# Changing a nanobody's interface with a putative Se/S carrier protein

The surface covered by the nanobody was largely helical, with an acidic stretch of aspartates and glutamate, an isoleucine among them, a tyrosine nearby and an arginine on an adjoining loop. It belonged to a putative Se/S carrier protein-like domain-containing protein from Bacillota, and the sequence used may be a single domain of that protein. Every structure and binding effect described here was computed, not measured.

Target sequence: MELYIITFKHGSYAVAAYNKLQGYGVRNIRASQTPFSIKGECDMCIKAYGQDTLDIVLDECKGRYPVSNVYQEVNENSRTYYRLLS

Starting nanobody: EVQLQASGGGFVQPGGSLRLSCAASGYDSSIKFMGWFRQAPGKEREFVSAIYTGSSGSTYYADSVKGRFTISRDNSKNTVYLQMNSLRAEDTATYYCAPARRLSELFKPEEAKYWGQGTQVTVSS

Predicted starting complex, target first:
């Protein structure tokens, strides 16, 4: 199951979106600190596990919670890095 | 435009089971969820269950039906089912199916544009 990271214009949007999605019963999401390698400052993001979960999150955020970027977490050769998708 | 027809309702005793079907036609790629709703006389229509139309088939349930109802989908027939077990008198209602473009629309049923005809479920001893 692939892991996606959704960043927002502000971390408060990430928290607000997360809480709304949890209230609807979306289960494969977490609110998390944005990896420092993505954003060199402390901020919040949403982690979504699986492509369908990513799509559900993006649809709910559209027009409501300003998304900045979407990344895929890649784990290769005991390294973790983040591939920009959009 | 999506057209939906719910069927499979009937009369059943408490503790019994029923399986509802929702046949869909005119499927639009913007439709991401298929939901079941119910309305008892004198009450507002309420969310029962939904299924994501994508490959994961993620399912959602109202707390009042969790563990008793199971939503499923048959992609080859473009049909959504609601298996209702351990039925109670309070499950008596007209059941409807409706499409949604995103999850939040399931929690605002008054905003749905098309509901079709419902199917009556009556649970009584």

Residues are numbered sequentially along each chain, not by an antibody scheme. In the starting model, the binder's CDR1 paired K32 with target D59 and laid F33 against target I56. In CDR2, Y52 rested on target D52 and I56, while S55 and S56 hydrogen-bonded to D52. Framework Y60 lay against target G25 and V26, and CDR3 covered target Y24, D59, E60 and R64. All changes were made in the binder, and each variant was built on and compared with the best design so far, called the working design.

1. S104->D seemed to diminish predicted affinity. The CDR3 serine had rested against target Y24 and hydrogen-bonded to target E60 and R64. Aspartate kept the backbone bond to E60 and formed a salt bridge with R64, but it replaced the side-chain bond to E60 with a close approach of like charges. Binder R102 also lost its bonds to the backbone of target D59 and K62. These costs probably outweighed the new salt bridge, and the serine stayed.

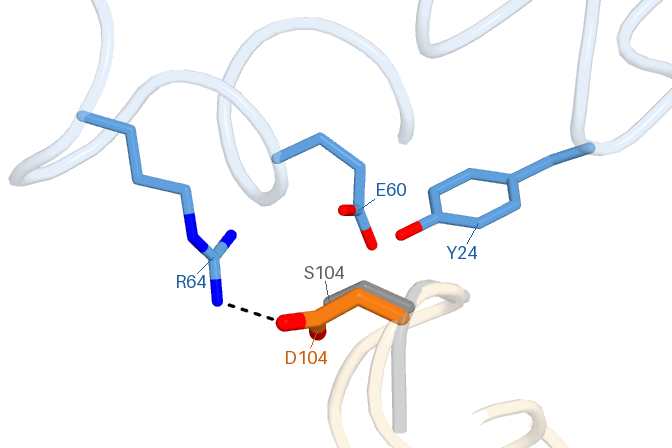
S104->D is shown with target Y24, E60 and R64; in the close-ups, the old side chain is gray, the new one orange and the target's residues blue. These views use one predicted model apiece and draw its polar contacts as dashes; only those that persist from model to model count as bonds in the text.

2. The prediction for F107->L was a setback. Both side chains at this CDR3 position lay against target Y24, so the pattern of contacts did not explain the loss. A flat aromatic ring may simply have fitted the tyrosine better than a branched aliphatic group did. Phenylalanine was retained.

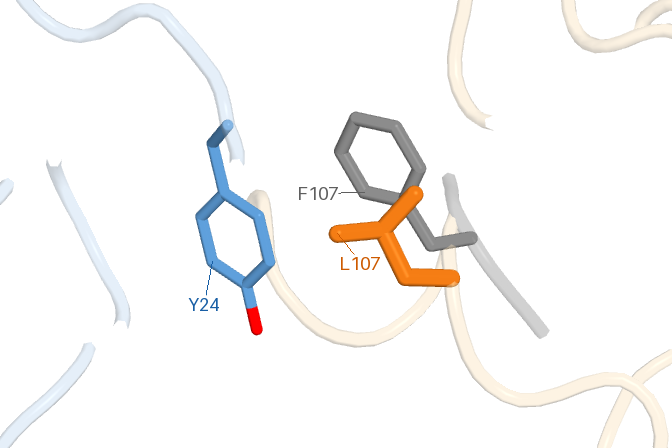
F107->L is shown with target Y24.

3. Under S104->R, predicted affinity moved sharply downward. The serine's bonds to target E60 and R64 could not be compared with new contacts, because the variant had no reliable placement on the target. Arginine might in principle have paired with E60, but it was probably too long for this site and would have brought positive charge near R64. The change was discarded.

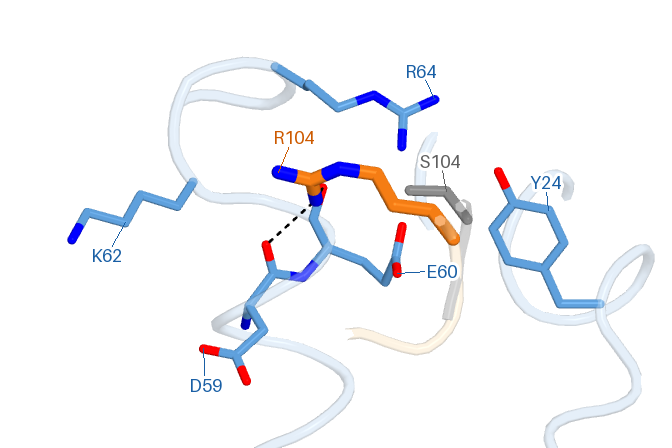
S104->R is shown with target Y24, D59, E60, K62 and R64.

4. S56->G seemed to leave predicted affinity intact. Removing this CDR2 side chain took away its hydrogen bond and packing with target D52, and binder S55 lost its side-chain bond to the same residue. The backbone bond from position 56 survived, however, and binder G57 added another. Backbone amides can hold a carboxylate well and apparently compensated here. With no gain, the working design kept S56.

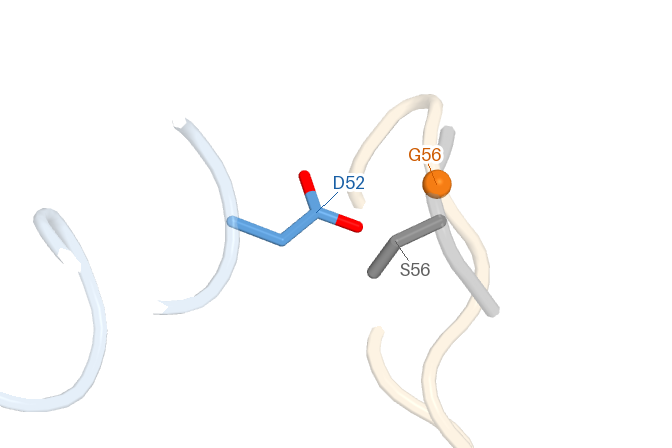
S56->G is shown with target D52.

5. For R101->Q/S104->N/F107->E, the computed result was a setback. Binder R101 had only grazed target D59, whereas S104 had bonded to target E60 and R64 and F107 had rested on target Y24. The variant's binding arrangement was too uncertain to read. Enlarging the serine and exchanging an aromatic ring for a charge were both plausible causes, but they could not be separated. None of the changes was kept.

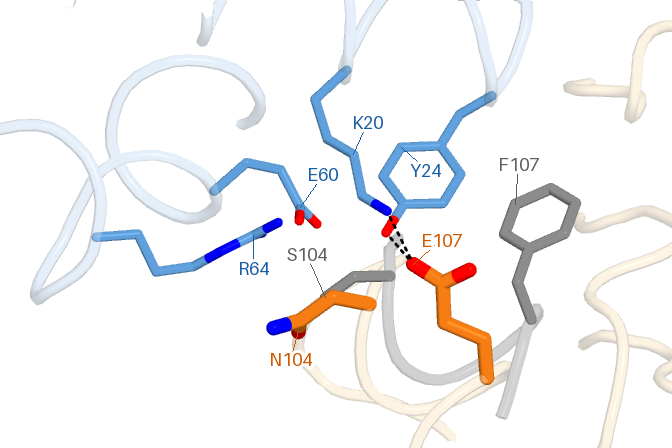
S104->N and F107->E are shown with target K20, Y24, E60 and R64.

6. Under R101->S/F107->Y/E110->G, predicted affinity hardly moved. Binder position 101 remained at the fringe of target D59, and position 110 had no persistent contact before or after. Tyrosine at 107 preserved the packing against target Y24 and added a hydrogen bond to its backbone. This was consistent with a preference for an aromatic ring there, although the other changes could have masked a gain or loss. The working design was unchanged.

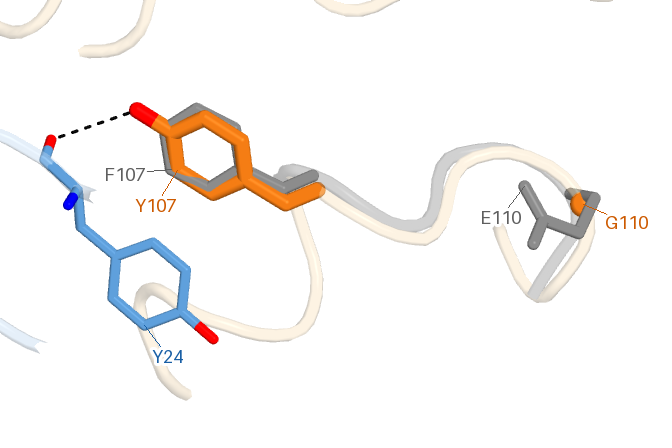
F107->Y and E110->G are shown with target Y24.

7. R102->S appeared to weaken predicted binding. The CDR3 arginine had stretched along target D59, E60 and R64 and bonded to the backbone of D59 and K62, at the price of lying near R64's positive charge. Serine touched only D59. Binder S104 traded packing against target Y24 for a hydrogen bond to it, binder L103 lost its backbone bond to E60, and framework Y60 left target G25. Relief from repulsion apparently did not repay these losses, and serine was not adopted.

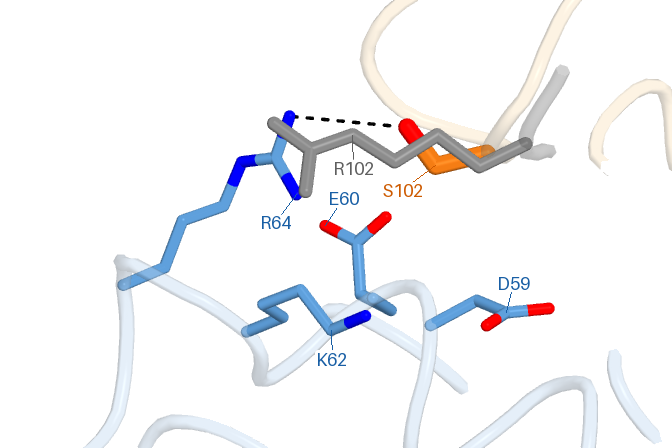
R102->S is shown with target D59, E60, K62 and R64.

8. The prediction for R102->N was an improvement. Asparagine also gave up the arginine's bonds to the target backbone, but it stayed against target D59 and hydrogen-bonded to target R64. Binder E111 gained a salt bridge with R64, L103 reached target I56, and S104 again exchanged packing on target Y24 for a hydrogen bond. The contrast with serine suggested that removing the positive charge paid off when the replacement could also engage R64. N102 entered the working design.

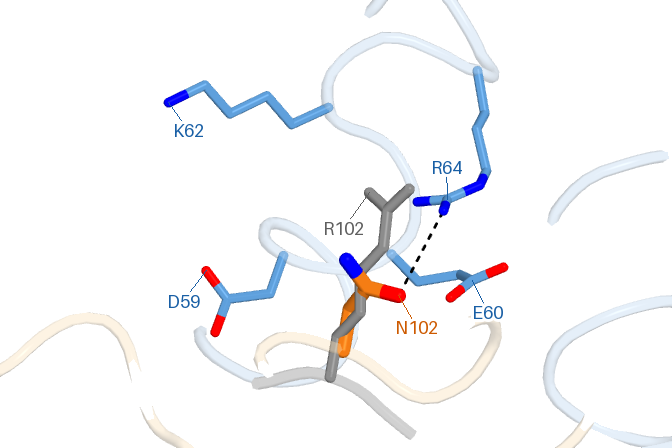
R102->N is shown with target D59, E60, K62 and R64.

9. Under K108->H, computed affinity moved upward. The CDR3 lysine had merely brushed target Y24, whereas histidine formed a hydrogen bond with it. A compact, mostly neutral imidazole presents its polar atoms in a more fixed geometry than a flexible lysine does, which probably suited the tyrosine. H108 was carried forward.

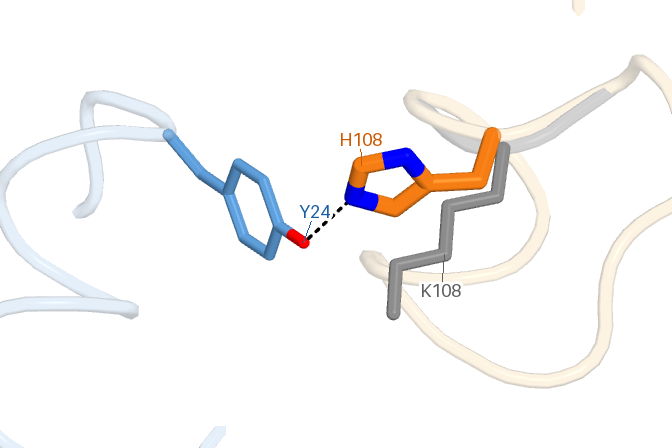
K108->H is shown with target Y24.

10. R101->Y seemed to leave predicted affinity where it was. Like the arginine, tyrosine made only glancing contact with target D59. Such different side chains giving similar results suggested that this CDR3 position contributed little to the interface. R101 remained.

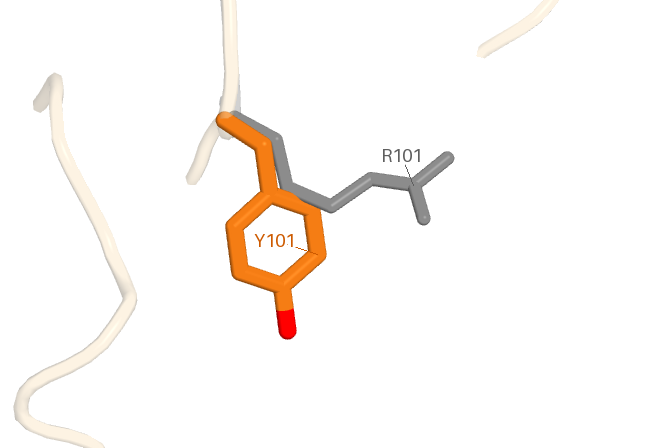
R101->Y is shown, with no target residue close enough to be drawn.

11. For F33->Y/T53->L/G54->R, the computed result was an improvement. The contacts offered little explanation. In CDR1, Y33 touched target I56 more lightly than phenylalanine had, and binder L103 lost its packing there. In CDR2, position 53 still had no lasting contact, while R54 skimmed target D52 and D55, where glycine had skimmed only D52. Binder S55 gained a backbone bond to D52. That bond, or a positive charge near the aspartates, may have helped, but no single change could be credited. All three were kept.

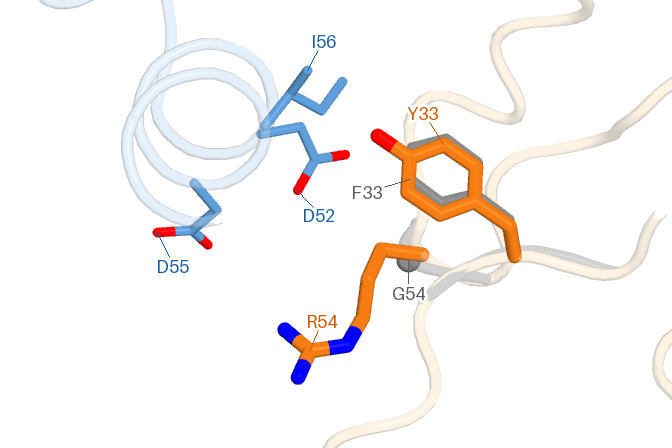
F33->Y and G54->R are shown with target D52, D55 and I56.

12. Under N102->G, predicted affinity fell steeply. Glycine lost the asparagine's packing on target D59 and its bond to target R64, leaving only a faint contact with target E60. The effect spread along CDR3: S104 lost its side-chain bonds to Y24 and E60 of the target, and H108 lost its bond to Y24. The asparagine therefore seemed to support the loop's arrangement as well as making contacts itself, and it stayed.

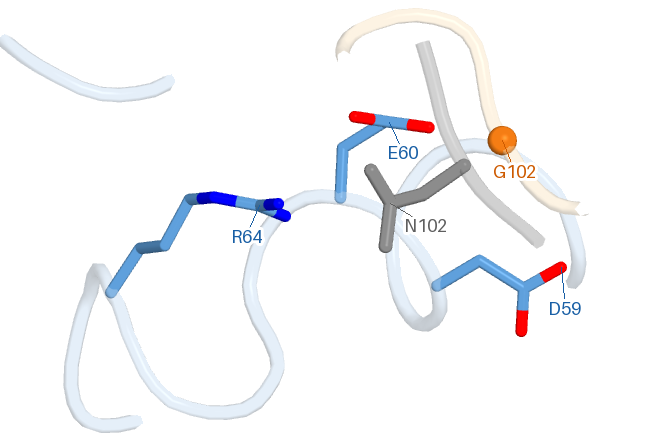
N102->G is shown with target D59, E60 and R64.

13. L103->I/L106->A seemed to enhance predicted affinity. Leucine at 103 had rested on target Y24 and made a backbone bond to target E60. Isoleucine lacked that bond but lay against both residues, and binder S104 and H108 now also fitted against Y24. Position 106 had no sustained target contact in either form. Closer packing around the tyrosine was a plausible explanation, though an indirect effect of alanine on the loop could not be excluded. Both changes joined the working design.

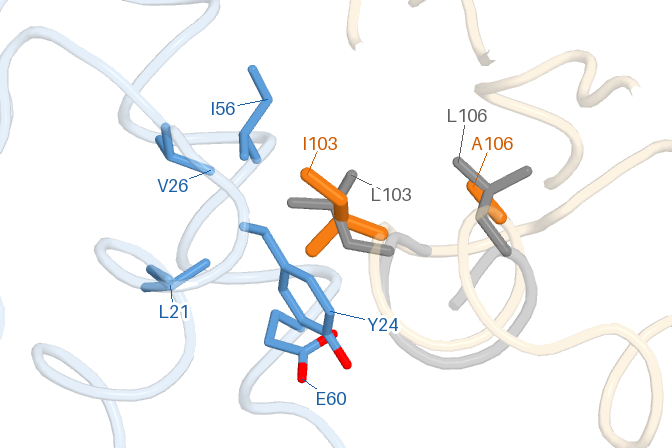
L103->I and L106->A are shown with target L21, Y24, V26, I56 and E60.

14. The prediction for S55->F/S56->E/S104->Y was a large setback. Binder S55 and S56 had bonded to target D52, and S104 to target Y24 and E60. The variant yielded no trustworthy bound structure. Bulky rings in place of small hydroxyl groups and a negative charge near D52 could each have contributed, but their shares were unknown. The serines were retained.

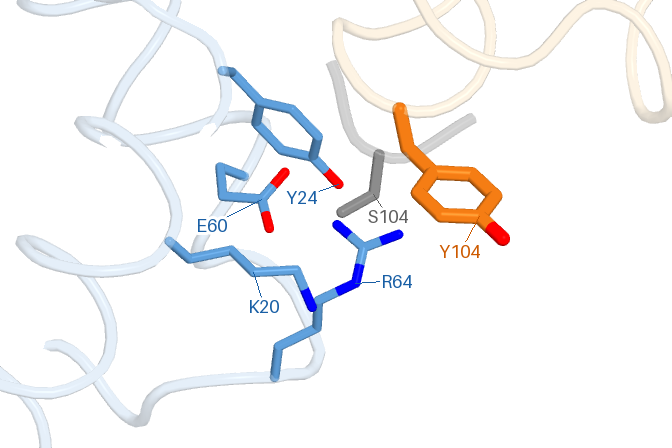
S104->Y is shown with target K20, Y24, E60 and R64.

15. Under R54->K/S56->A/N102->E, computed affinity dropped markedly. Binder K54 formed a salt bridge with target D59, and E102 formed others with target K20 and R64, although it also came close to the like charge of target E60. Binder K32 gained packing on D59, Y33 bonded to E60, and Y52 shifted from target D52 to the backbone of D55. Meanwhile A56 kept only its backbone bond to D52, S55 lost its bond there, and S104 lost its bond to target Y24. The new partners suggested a shifted interface in which added salt bridges did not make up for a poorer fit. No change could be blamed alone, and all were dropped.

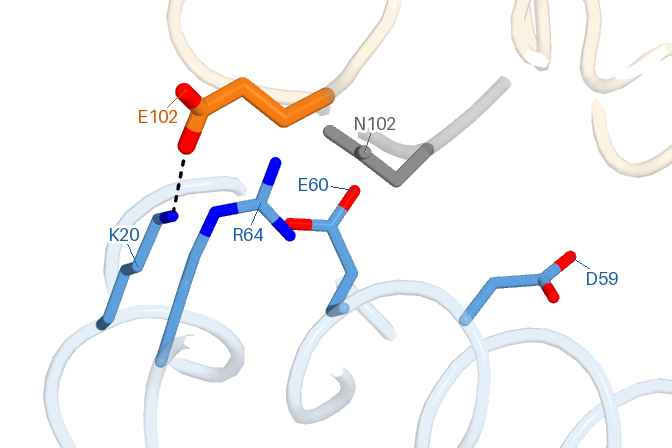
N102->E is shown with target K20, D59, E60 and R64.

16. S55->E appeared to leave predicted affinity intact. The serine's side-chain bond to target D52 gave way to a backbone bond, and binder H108 lost its packing on target Y24. A glutamate might have been expected to repel D52, but no close approach of the charges appeared, perhaps because the side chain pointed away. The working design kept S55.

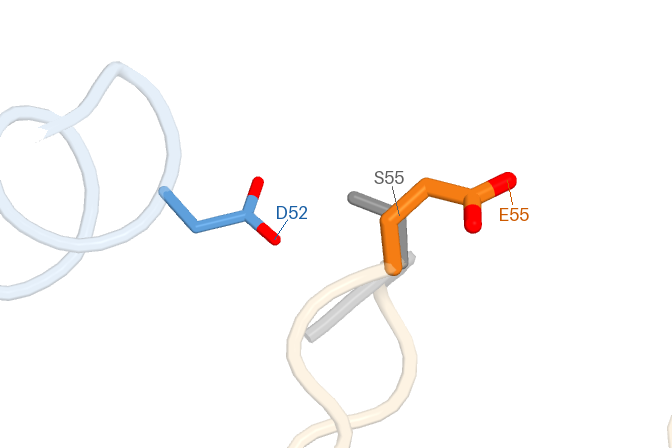
S55->E is shown with target D52.

17. For N102->A/I103->H, the computed result was a severe setback. Binder N102 had engaged target D59 and R64, and I103 had lain against target Y24 and E60. No dependable placement was found for the variant. Alanine could not supply the asparagine's hydrogen bond, and histidine put a polar ring where a branched hydrocarbon had been, so either could have been responsible. Neither was kept.

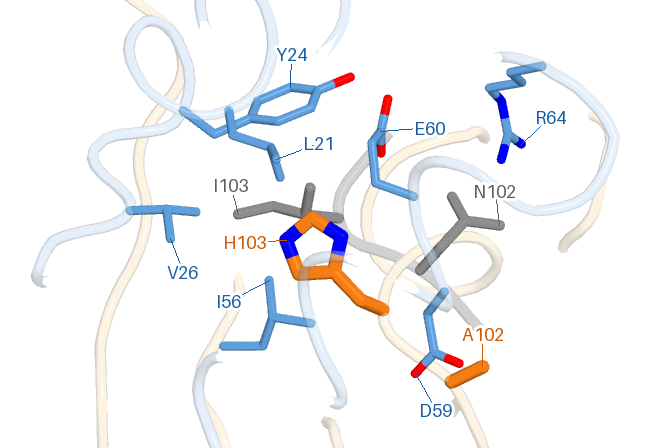
N102->A and I103->H are shown with target L21, Y24, V26, I56, D59, E60 and R64.

The best design overall was variant 13, which carried F33->Y/T53->L/G54->R/R102->N/L103->I/L106->A/K108->H relative to the start. It was predicted to bind far better than the starting nanobody, and its interface was modelled with confidence.

Final nanobody: EVQLQASGGGFVQPGGSLRLSCAASGYDSSIKYMGWFRQAPGKEREFVSAIYLRSSGSTYYADSVKGRFTISRDNSKNTVYLQMNSLRAEDTATYYCAPARNISEAFHPEEAKYWGQGTQVTVSS

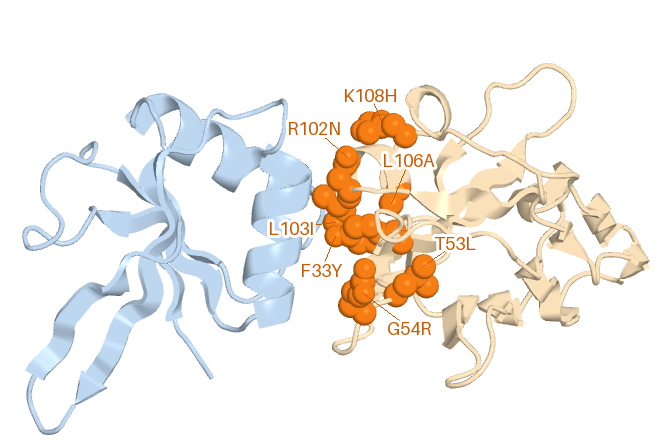
The whole final complex is shown with the target in pale blue, the binder in pale orange and the side chains that differ from the start as orange spheres.

On this target, the predictions favored a close fit of CDR3 around Y24, E60 and R64. Target Y24 was best served by a branched hydrophobic residue at binder position 103, an aromatic ring at 107 and a hydrogen-bonding histidine at 108. Position 104 favored a small, neutral serine bonded to Y24 and E60, and every variant that replaced it fared worse. At 102, asparagine was preferred, resting on target D59 and bonding to R64, which also paired with binder E111.

Elsewhere, the favored design paired binder K32 with target D59, laid Y52 against target D52 and I56, and set framework Y60 on target V26. Target D52 was held by hydrogen bonds from binder positions 55 and 56, where backbone groups could apparently stand in for serine hydroxyls, while position 101 seemed permissive. The predictions argued against charge or bulk at 104, against leucine in place of the ring at 107, and against shrinking 102 to serine or glycine. They also gave no support to adding salt bridges that brought a negative side chain close to target E60.